# Reading a nanobody's interface with a Death-on-curing family protein

The target was a bacterial Death-on-curing family protein, possibly a single domain of it: MKRSIRWLTERMILAIHKDQINQSGGIHGIRDQGLLESALFRPQNLLNYDDRVHLLQLAAAYGYGIARNHPFVDGNKRIAFMAMYVFLGLNGYDFDATEEDVVARMLQLAAGKLNESELTNWLTEHARENPG

The starting binder was a nanobody (VHH) of 122 residues: QVQLVESGGGLVQAGGSLRLSCAASGLTIILYSLGWFRQAPGKEREFVAAIRINGSTKYADSVKGRFTISRDNSKNTQYLQMNSLKPEDTAVYYCAATSPYAYGEGGRNVYWGQGTQVTVSS

The two are predicted to dock like this:
Amino acid sequence: MKRSIRWLTERMILAIHKDQINQSGGIHGIRDQGLLESALFRPQNLLNYDDRVHLLQLAAAYGYGIARNHPFVDGNKRIAFMAMYVFLGLNGYDFDATEEDVVARMLQLAAGKLNESELTNWLTEHARENPG
Amino acid sequence: QVQLVESGGGLVQAGGSLRLSCAASGLTIILYSLGWFRQAPGKEREFVAAIRINGSTKYADSVKGRFTISRDNSKNTQYLQMNSLKPEDTAVYYCAATSPYAYGEGGRNVYWGQGTQVTVSS
């Protein structure tokens, strides 16, 4: 039986965005619906081309796509991180990094100074399967 | 505004049951790790139960087999079913929802409820 991956849905991403704006401020709204859809489909595309893709690479694909595509009016760095975090959580991974490290990495990602492979490596350093 | 509101506490005889509820507003609970903690007078706050984003659960040894954490996404509410209650379960029970990083707030358990008293008499 192939492993079942729990994917983020657009509804989940929009709920995350609403929660983050309500908690931390900013402007609600999608800037570009097509860029949002492209970012959300990217991880499934990777798995479709190569069924050996690691789950951490799929998480990184979410974060990278959202940060680079800038689909929201506001909060794109926050949503890029939260998408990775929630995707990992849905699929049984805990994530543990300092607040300062998260902020620094997301700033680098948004500035184009962190590529998708480097982002995957960072997730690997901080994500652990939860044995229960 | 994020708000967690506990209810369902009260006085119960040993061996009885209570169901605590924690209604959330300002956040979508299925996207968070959720939990219950308790604090008895003169003691430190202690972990009781948690439910992770993927639905897996964890319990303190002292409550395993007696307590069940759950959530109802349609009501944006988490629950703690407490059965076979003992006097040692007497405490103020707090619900929690963990955001990984509340942007300068620190810690994993960023949002707390106000607490609800549970008293178990002999």
């Amino acid at each position: 039986m192939k492993r079942s991956i729990r994917w983020l849905t657009e509804r989940m991403i929009l709920a995350i965005h609403k929660d983050q704006i309500n908690q931390s401020g900013g402007i609600h709204g999608i800037r570009d619906q097509g860029l949002l859809e492209s970012a959300l489909f990217r991880p499934q595309n990777l798995l479709n081309y190569d069924d050996r893709v690691h789950l951490l690479q799929l998480a990184a694909a979410y974060g990278y796509g959202i940060a680079r595509n800038h689909p929201f009016v506001d909060g794109n760095k926050r949503i890029a991180f939260m998408a990775m975090y929630v995707f990992l959580g849905l699929n049984g991974y805990d994530f543990d990094a300092t607040e300062e490290d998260v902020v620094a990495r997301m700033l680098q990602l948004a500035a184009g100074k962190l590529n998708e492979s480097e982002l995957t490596n960072w997730l690997t350093e901080h994500a652990r399967e939860n044995p229960g | 505004q994020v708000q967690l509101v506990e209810s369902g506490g009260g006085l119960v005889q040993a061996g009885g049951s209570l169901r605590l509820s924690c209604a959330a507003s300002g956040l979508t609970i299925i996207l968070y790790s959720l939990g219950w903690f308790r604090q008895a007078p003169g003691k430190e706050r202690e972990f009781v139960a948690a439910i992770r984003i993927n639905g897996s659960t964890k319990y303190a040894d002292s409550v395993k087999g007696r307590f069940t954490i759950s959530r109802d996404n349609s009501k944006n509410t988490q629950y703690l079913q407490m059965n076979s209650l003992k006097p040692e379960d007497t405490a103020v029970y707090y619900c929690a929802a963990t955001s990984p990083y509340a942007y300068g707030e620190g810690g994993r358990n960023v949002y707390w409820g106000q607490g609800t008293q549970v008293t178990v008499s002999s």

The site was mostly helical. Binder loop CDR1 lay along the target helix bearing A15, I16, D19 and Q23, and CDR2 sat by target R6, G89 and L90. CDR3 covered target F81, M82 and Y85 and reached the stretch from D96 to V102. Residues are numbered sequentially along each chain, with no antibody numbering scheme.

Every structure and binding effect described here was computed, not measured. A script chose the replacements, and each design was compared with the baseline, the best design up to that point.

## 1. G26E and Y32K

In CDR1, G26 grazed target D19 and Q23, while Y32 hydrogen-bonded to both. Carrying G26E and Y32K, the nanobody was probably a weaker binder than the baseline. K32 formed a salt bridge with target D19, but E26 found no steady partner, the pose shifted, and binder T28 lost its hydrogen bonds to D19. The new charge pair apparently did not repay that disruption.

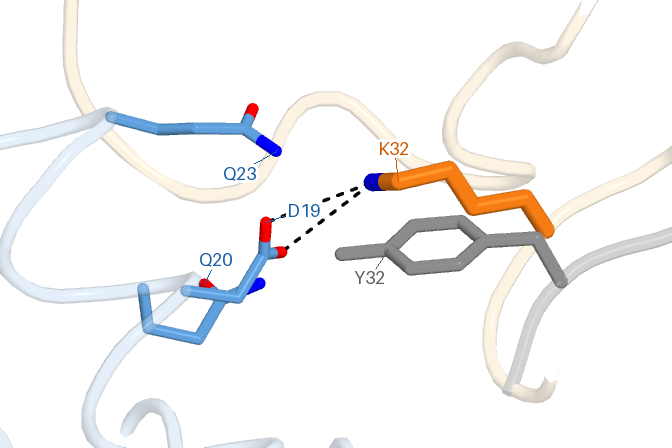
Y32K beside target D19, Q20 and Q23, with the old side chain gray, the new one orange and target residues blue. Throughout, dashed lines are the polar contacts of just the one model drawn; the discussion ignores those that don't recur across predictions.

## 2. L27A, T28I and R52N

In CDR1, L27 brushed target D19 and Q23, and T28 packed on A15 and hydrogen-bonded to D19. In CDR2, R52 formed a salt bridge with target D94 and contacted N130. When L27A, T28I and R52N went in, predicted affinity fell. A27 and I28 made only glancing contacts, and N52 reached target D94 with a neutral hydrogen bond. Isoleucine lacks threonine's hydroxyl, so lost bonding to D19 may have contributed, as may the lost salt bridge.

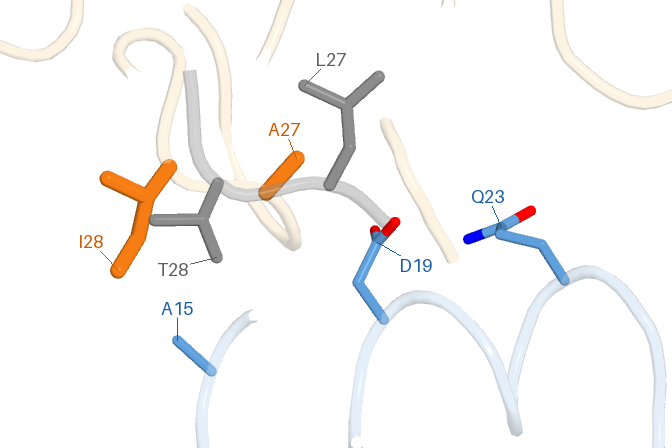
T28I and L27A beside target A15, D19 and Q23.

## 3. P100L and G104N

In CDR3, P100 packed against target F81, M82 and Y85, and G104 lay at the edge of E99. Under P100L and G104N, predicted affinity moved sharply downward. The model could not place the binder reliably, leaving no contacts to interpret. Proline and glycine both have unusual backbone preferences, so either replacement could have reshaped the loop.

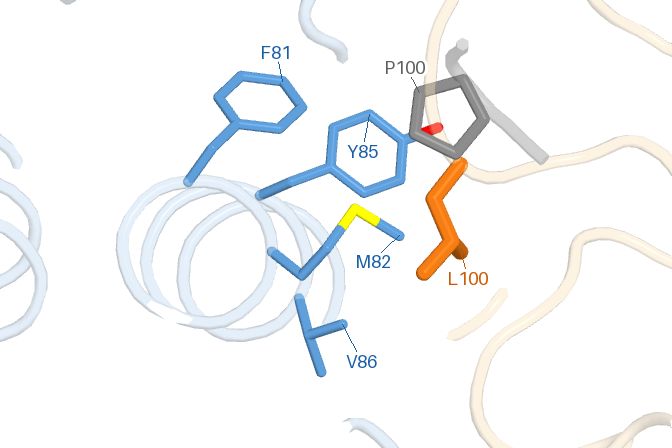
P100L beside target F81, M82, Y85 and V86.

## 4. T28I, R52S and Y103K

This design touched all three loops: T28 at target A15 and D19, R52 at D94 and N130, and Y103, which rested on target R78. Engineered into the baseline, T28I, R52S and Y103K greatly loosened modelled binding. No dependable pose emerged. Removing polar contacts in two loops while putting a lysine near an arginine could all have hurt.

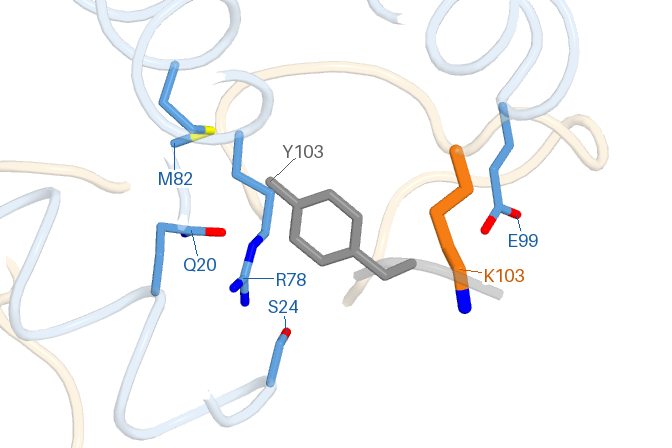
Y103K laid onto the earlier design's pose, near target Q20, S24, R78, M82 and E99.

## 5. N54D and P100A

N54 in CDR2 packed on target L90 and hydrogen-bonded through its backbone to R6, while P100 sat on target F81, M82 and Y85. With N54D and P100A, the nanobody was probably a stronger binder, and it became the baseline. D54 kept the old contacts and added a backbone-to-backbone hydrogen bond with target G89. A100 still packed on target F81 and Y85. Aspartate has nearly asparagine's shape, and its charge may suit the nearby arginine, though neither replacement was tested alone.

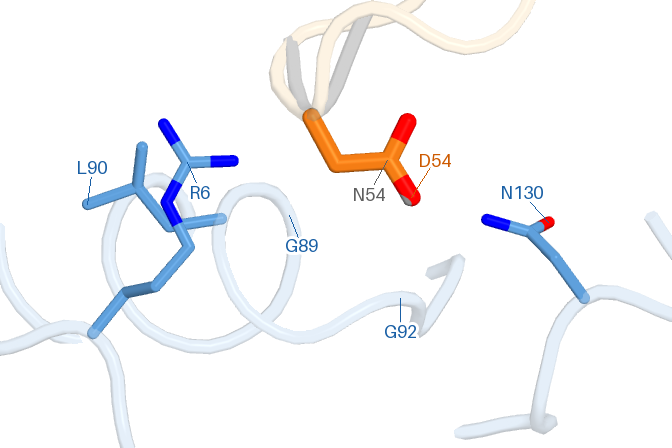
N54D among target R6, G89, L90, G92 and N130.

## 6. D54H, Y101R and G107E

D54 lay against target R6, G89 and L90. In CDR3, Y101 packed on target E99 and V102, and the backbone of G107 hydrogen-bonded to E99. Putting in D54H, Y101R and G107E made predicted affinity fall steeply. The pose was too uncertain to read. Plausible costs included a bulkier residue at 54, a lost aromatic ring at 101 and a new negative charge beside target E99.

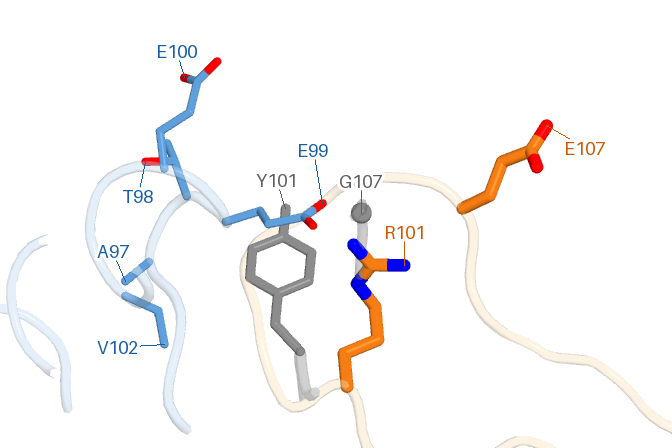
Y101R and G107E near target A97, T98, E99, E100 and V102.

## 7. G26Y and A102P

The backbone of G26 now hydrogen-bonded to target Q23, and A102 in CDR3 just reached target S24. Under G26Y and A102P, predicted affinity hardly moved, and the baseline stayed. Y26 kept the backbone bond and packed on target N22, while P102 packed on target E99. Packing against exposed polar side chains may simply have been worth little.

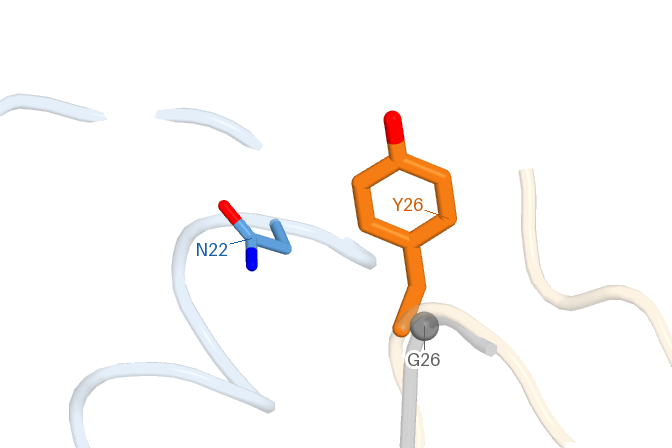
G26Y beside target N22.

## 8. L27V, T28S and L31Q

In CDR1, L27 skimmed target D19 and Q23, T28 held A15 and D19, and L31 packed on the nonpolar A15, I16 and V86. Built into the baseline, L27V, T28S and L31Q loosened predicted binding. V27 packed on target D19, but S28 kept only its backbone bond there. Q31 packed on target I16 and M82 and hydrogen-bonded to D19, while binder Y32 lost its own bond to D19. A polar amide was probably a poorer match than leucine for this greasy patch, although the weakened contact at 28 could also account for the result.

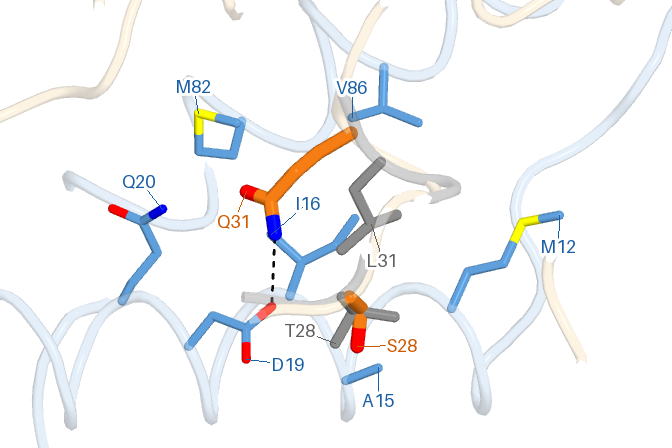
L31Q and T28S near target A15, I16, D19, M82 and V86.

## 9. G26Y, A100N and Y101W

G26 bonded through its backbone to target Q23, A100 packed on F81 and Y85, and Y101 on E99 and V102. Carrying G26Y, A100N and Y101W, the nanobody probably bound about as well as the baseline, which was retained. The pose shifted, leaving Y26 with only faint contacts. N100 moved to target D96 and A97, and W101 packed on D94 and paired backbones with F95. Binder D54 lost its bonds to target R6 and G89, so gains and losses may have cancelled.

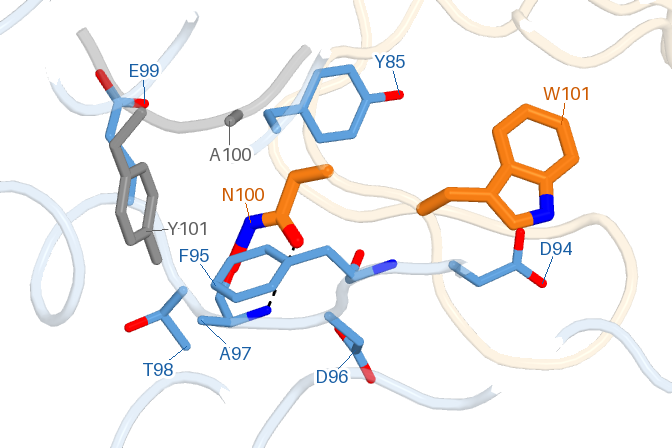
Y101W and A100N near target Y85 and D94 through E99, with the old binder laid onto the new pose.

## 10. I53V and D54E

In CDR2, I53 packed on target Y85, G89 and L90, next to D54 with its bonds to target R6 and G89. When I53V and D54E were introduced, predicted affinity dropped a long way. No trustworthy pose was found. One side chain lost a carbon and the other gained one, which suggests that this turn needed a close fit that even conservative replacements could spoil.

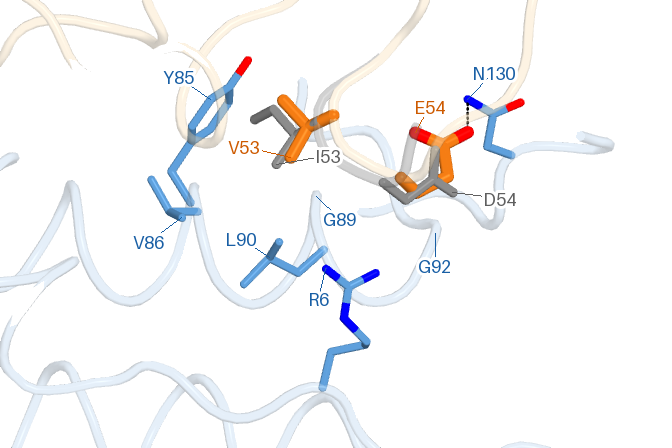
D54E and I53V near target R6, Y85, V86, G89 and L90.

## 11. G26V and Y101F

G26 offered its backbone to target Q23, and Y101 lay on target E99 and V102. Under G26V and Y101F, computed affinity moved far downward. V26 lost the backbone bond, and binder L31 left target V86, yet F101 kept the old packing and added F81. These modest changes do not explain so large a drop. Tyrosine had been tolerated at 26, so valine's branching near the backbone is one suspect, and the missing hydroxyl at 101 is another.

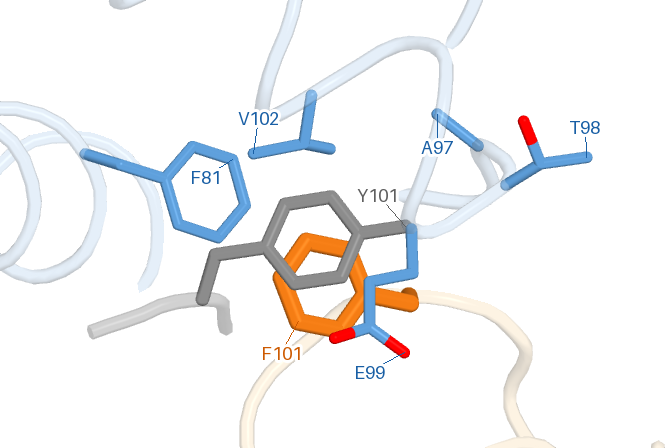
Y101F near target F81, A97, T98, E99 and V102, with the old binder laid onto the new pose.

## 12. D54I and Y111F

D54 sat against target R6, G89 and L90, whereas Y111 in CDR3 made only slight contact with target Q23. Engineered into the baseline, D54I and Y111F loosened predicted binding greatly. F111 remained marginal. I54 packed on target G89, Y93, D94 and N130 without the former hydrogen bonds, and in the shifted pose binder T28 lost a bond to target D19. A branched, nonpolar residue may have suited the turn at 54 poorly, though Y111F cannot be cleared.

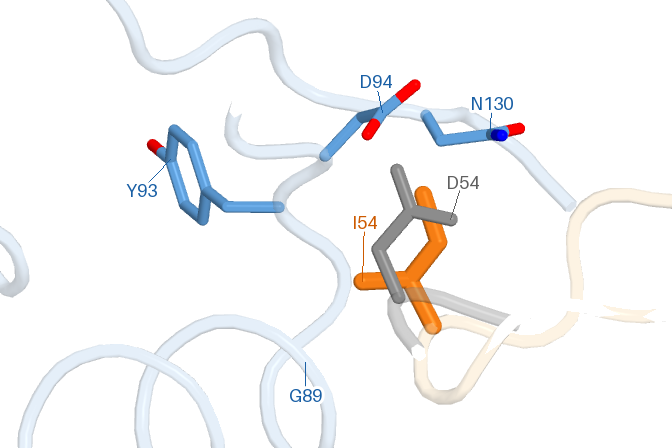
D54I near target G89, Y93, D94 and N130, with the old binder laid onto the new pose.

## 13. T28A and I53N

T28 held target A15 and D19, and I53 covered target Y85, G89 and L90. With T28A and I53N, the nanobody was probably a much weaker binder. Its position on the target could not be established. The design removed a hydroxyl from beside an aspartate and put an amide against a nonpolar surface, and either could have been costly.

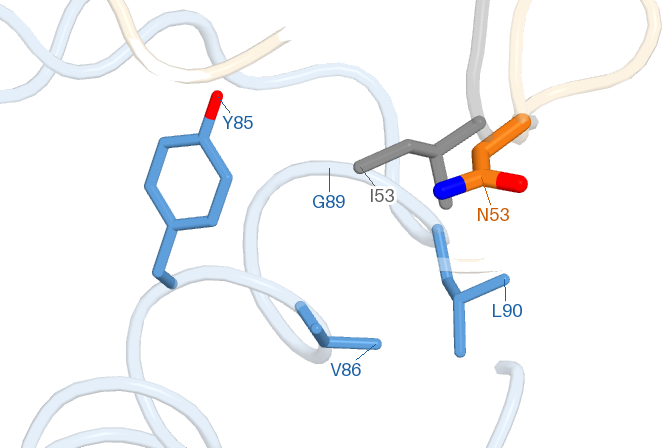
I53N beside target Y85, V86, G89 and L90.

## 14. L27N and I53Y

L27 lay loosely by target D19 and Q23, while I53 packed on Y85, G89 and L90. Adding L27N and I53Y made predicted affinity fall heavily. N27 hydrogen-bonded to target D19 and the backbone of A15, and Y53 kept G89 and L90 but lost Y85. The pose shifted, and binder G26 and T28 lost their backbone bonds. The ring may have fitted isoleucine's space badly, or N27 may have drawn CDR1 out of place.

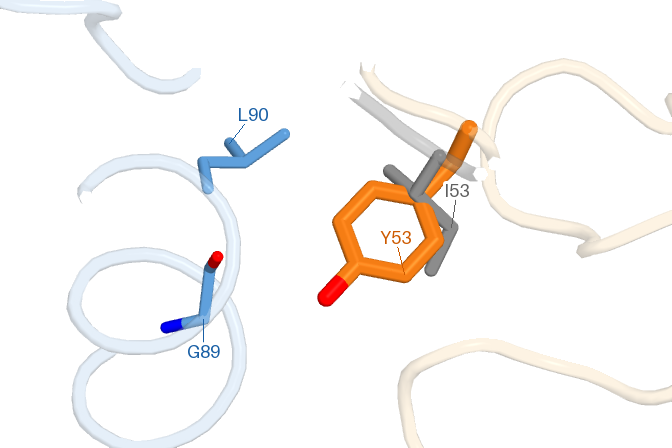
I53Y beside target G89 and L90, with the old binder laid onto the new pose.

## 15. I53R and E105G

I53 rested on target Y85, G89 and L90, and E105 in CDR3 grazed target S24 and E99. Under I53R and E105G, modelled affinity moved steeply downward. G105 stayed peripheral. R53 hydrogen-bonded to the backbone of target Y85 and Y93 but gave up L90, and binder L31 came off target A15 and I16. The new polar bonds probably could not replace the lost nonpolar packing, and glycine may also have made CDR3 more flexible.

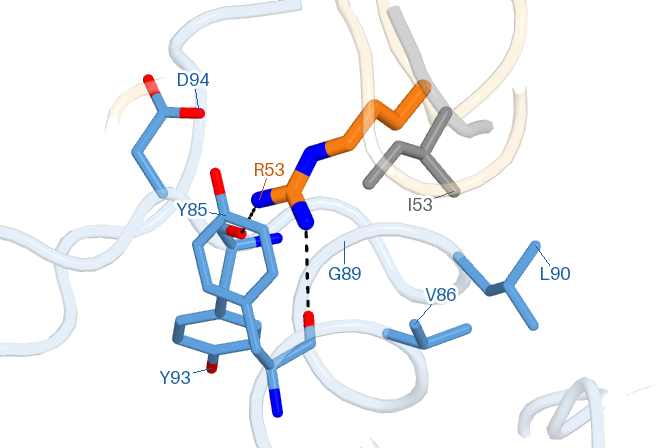
I53R among target Y85, V86, G89, L90, Y93 and D94.

## 16. I30E and A100P

I30 in CDR1 had no lasting contact with the target, and A100 packed on target F81 and Y85. Engineered into the baseline, I30E and A100P tightened predicted binding, and both were carried forward. E30 formed a salt bridge with target R11, and the restored proline regained target M82. Both changes could have helped: an idle position acquired a complementary charge, and a compact ring covered more of a hydrophobic patch.

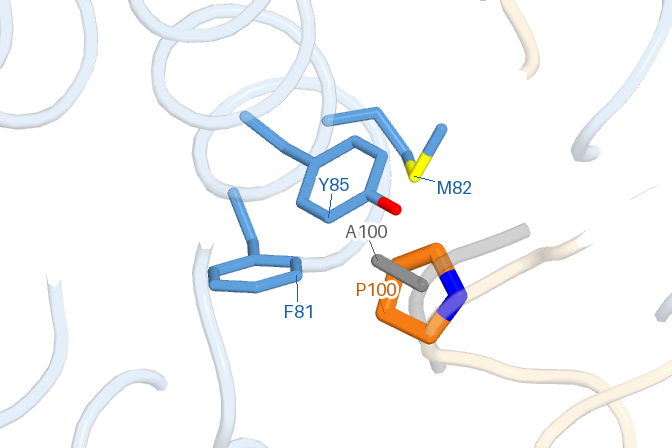
A100P beside target F81, M82 and Y85.

## 17. S33P, T98Q and Y103R

S33 in CDR1 had no steady partner. In CDR3, T98 brushed target Y85 and Y103 brushed target E99. Carrying S33P, T98Q and Y103R, the nanobody was probably a stronger binder, and all three replacements were kept. P33 packed on target Y85, while Q98 and R103 hardly met the target. Binder A102 settled onto target D96 and A97, pairing backbones with A97. The extra packing and reseated CDR3 may explain the gain, which came even though binder Y32 lost its hydrogen bonds to target D19 and Q23.

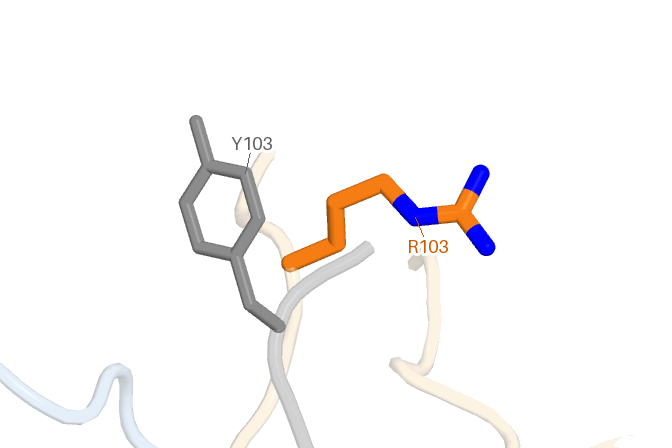
Y103R, with the old binder laid onto the new pose and no target residue close enough to be drawn.

## What this target wants from a binder

Design 17 was the best overall, with a confidently modelled interface and far stronger predicted binding than the start. It carried I30E, S33P, N54D, T98Q and Y103R: QVQLVESGGGLVQAGGSLRLSCAASGLTIELYPLGWFRQAPGKEREFVAAIRIDGSTKYADSVKGRFTISRDNSKNTQYLQMNSLKPEDTAVYYCAAQSPYARGEGGRNVYWGQGTQVTVSS

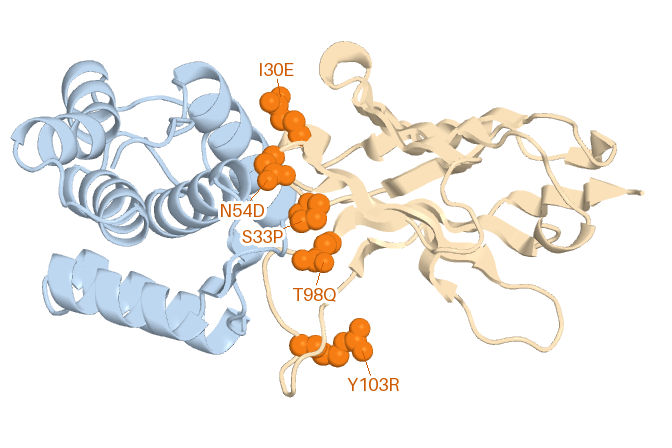
The whole final complex, with the target pale blue, the binder pale orange and side chains that differ from the start shown as orange spheres.

Replacements always came in groups, so preferences at single positions are inferences. The predictions favor compact nonpolar side chains over the target's hydrophobic surface: binder L31 on target A15, I16 and V86; I53 on Y85, V86, G89 and L90; P33 on Y85; and P100 on F81, M82 and Y85. They also favor an aromatic residue, most consistently tyrosine, at binder position 101 beside target F81, E99 and V102.

Around that core, the predictions favor well-placed polar partners: binder T28 for target D19, E30 for R11, a short aspartate at 54 with its backbone bonded to R6 and G89, and R108, never varied, for D96.

They argue against replacing binder T28 or I53, making position 31 polar, or putting histidine, glutamate or isoleucine at 54, since every design that did so was predicted to bind more weakly. They also caution against prizing a new hydrogen bond or salt bridge that comes at the cost of packing and bonds already in place.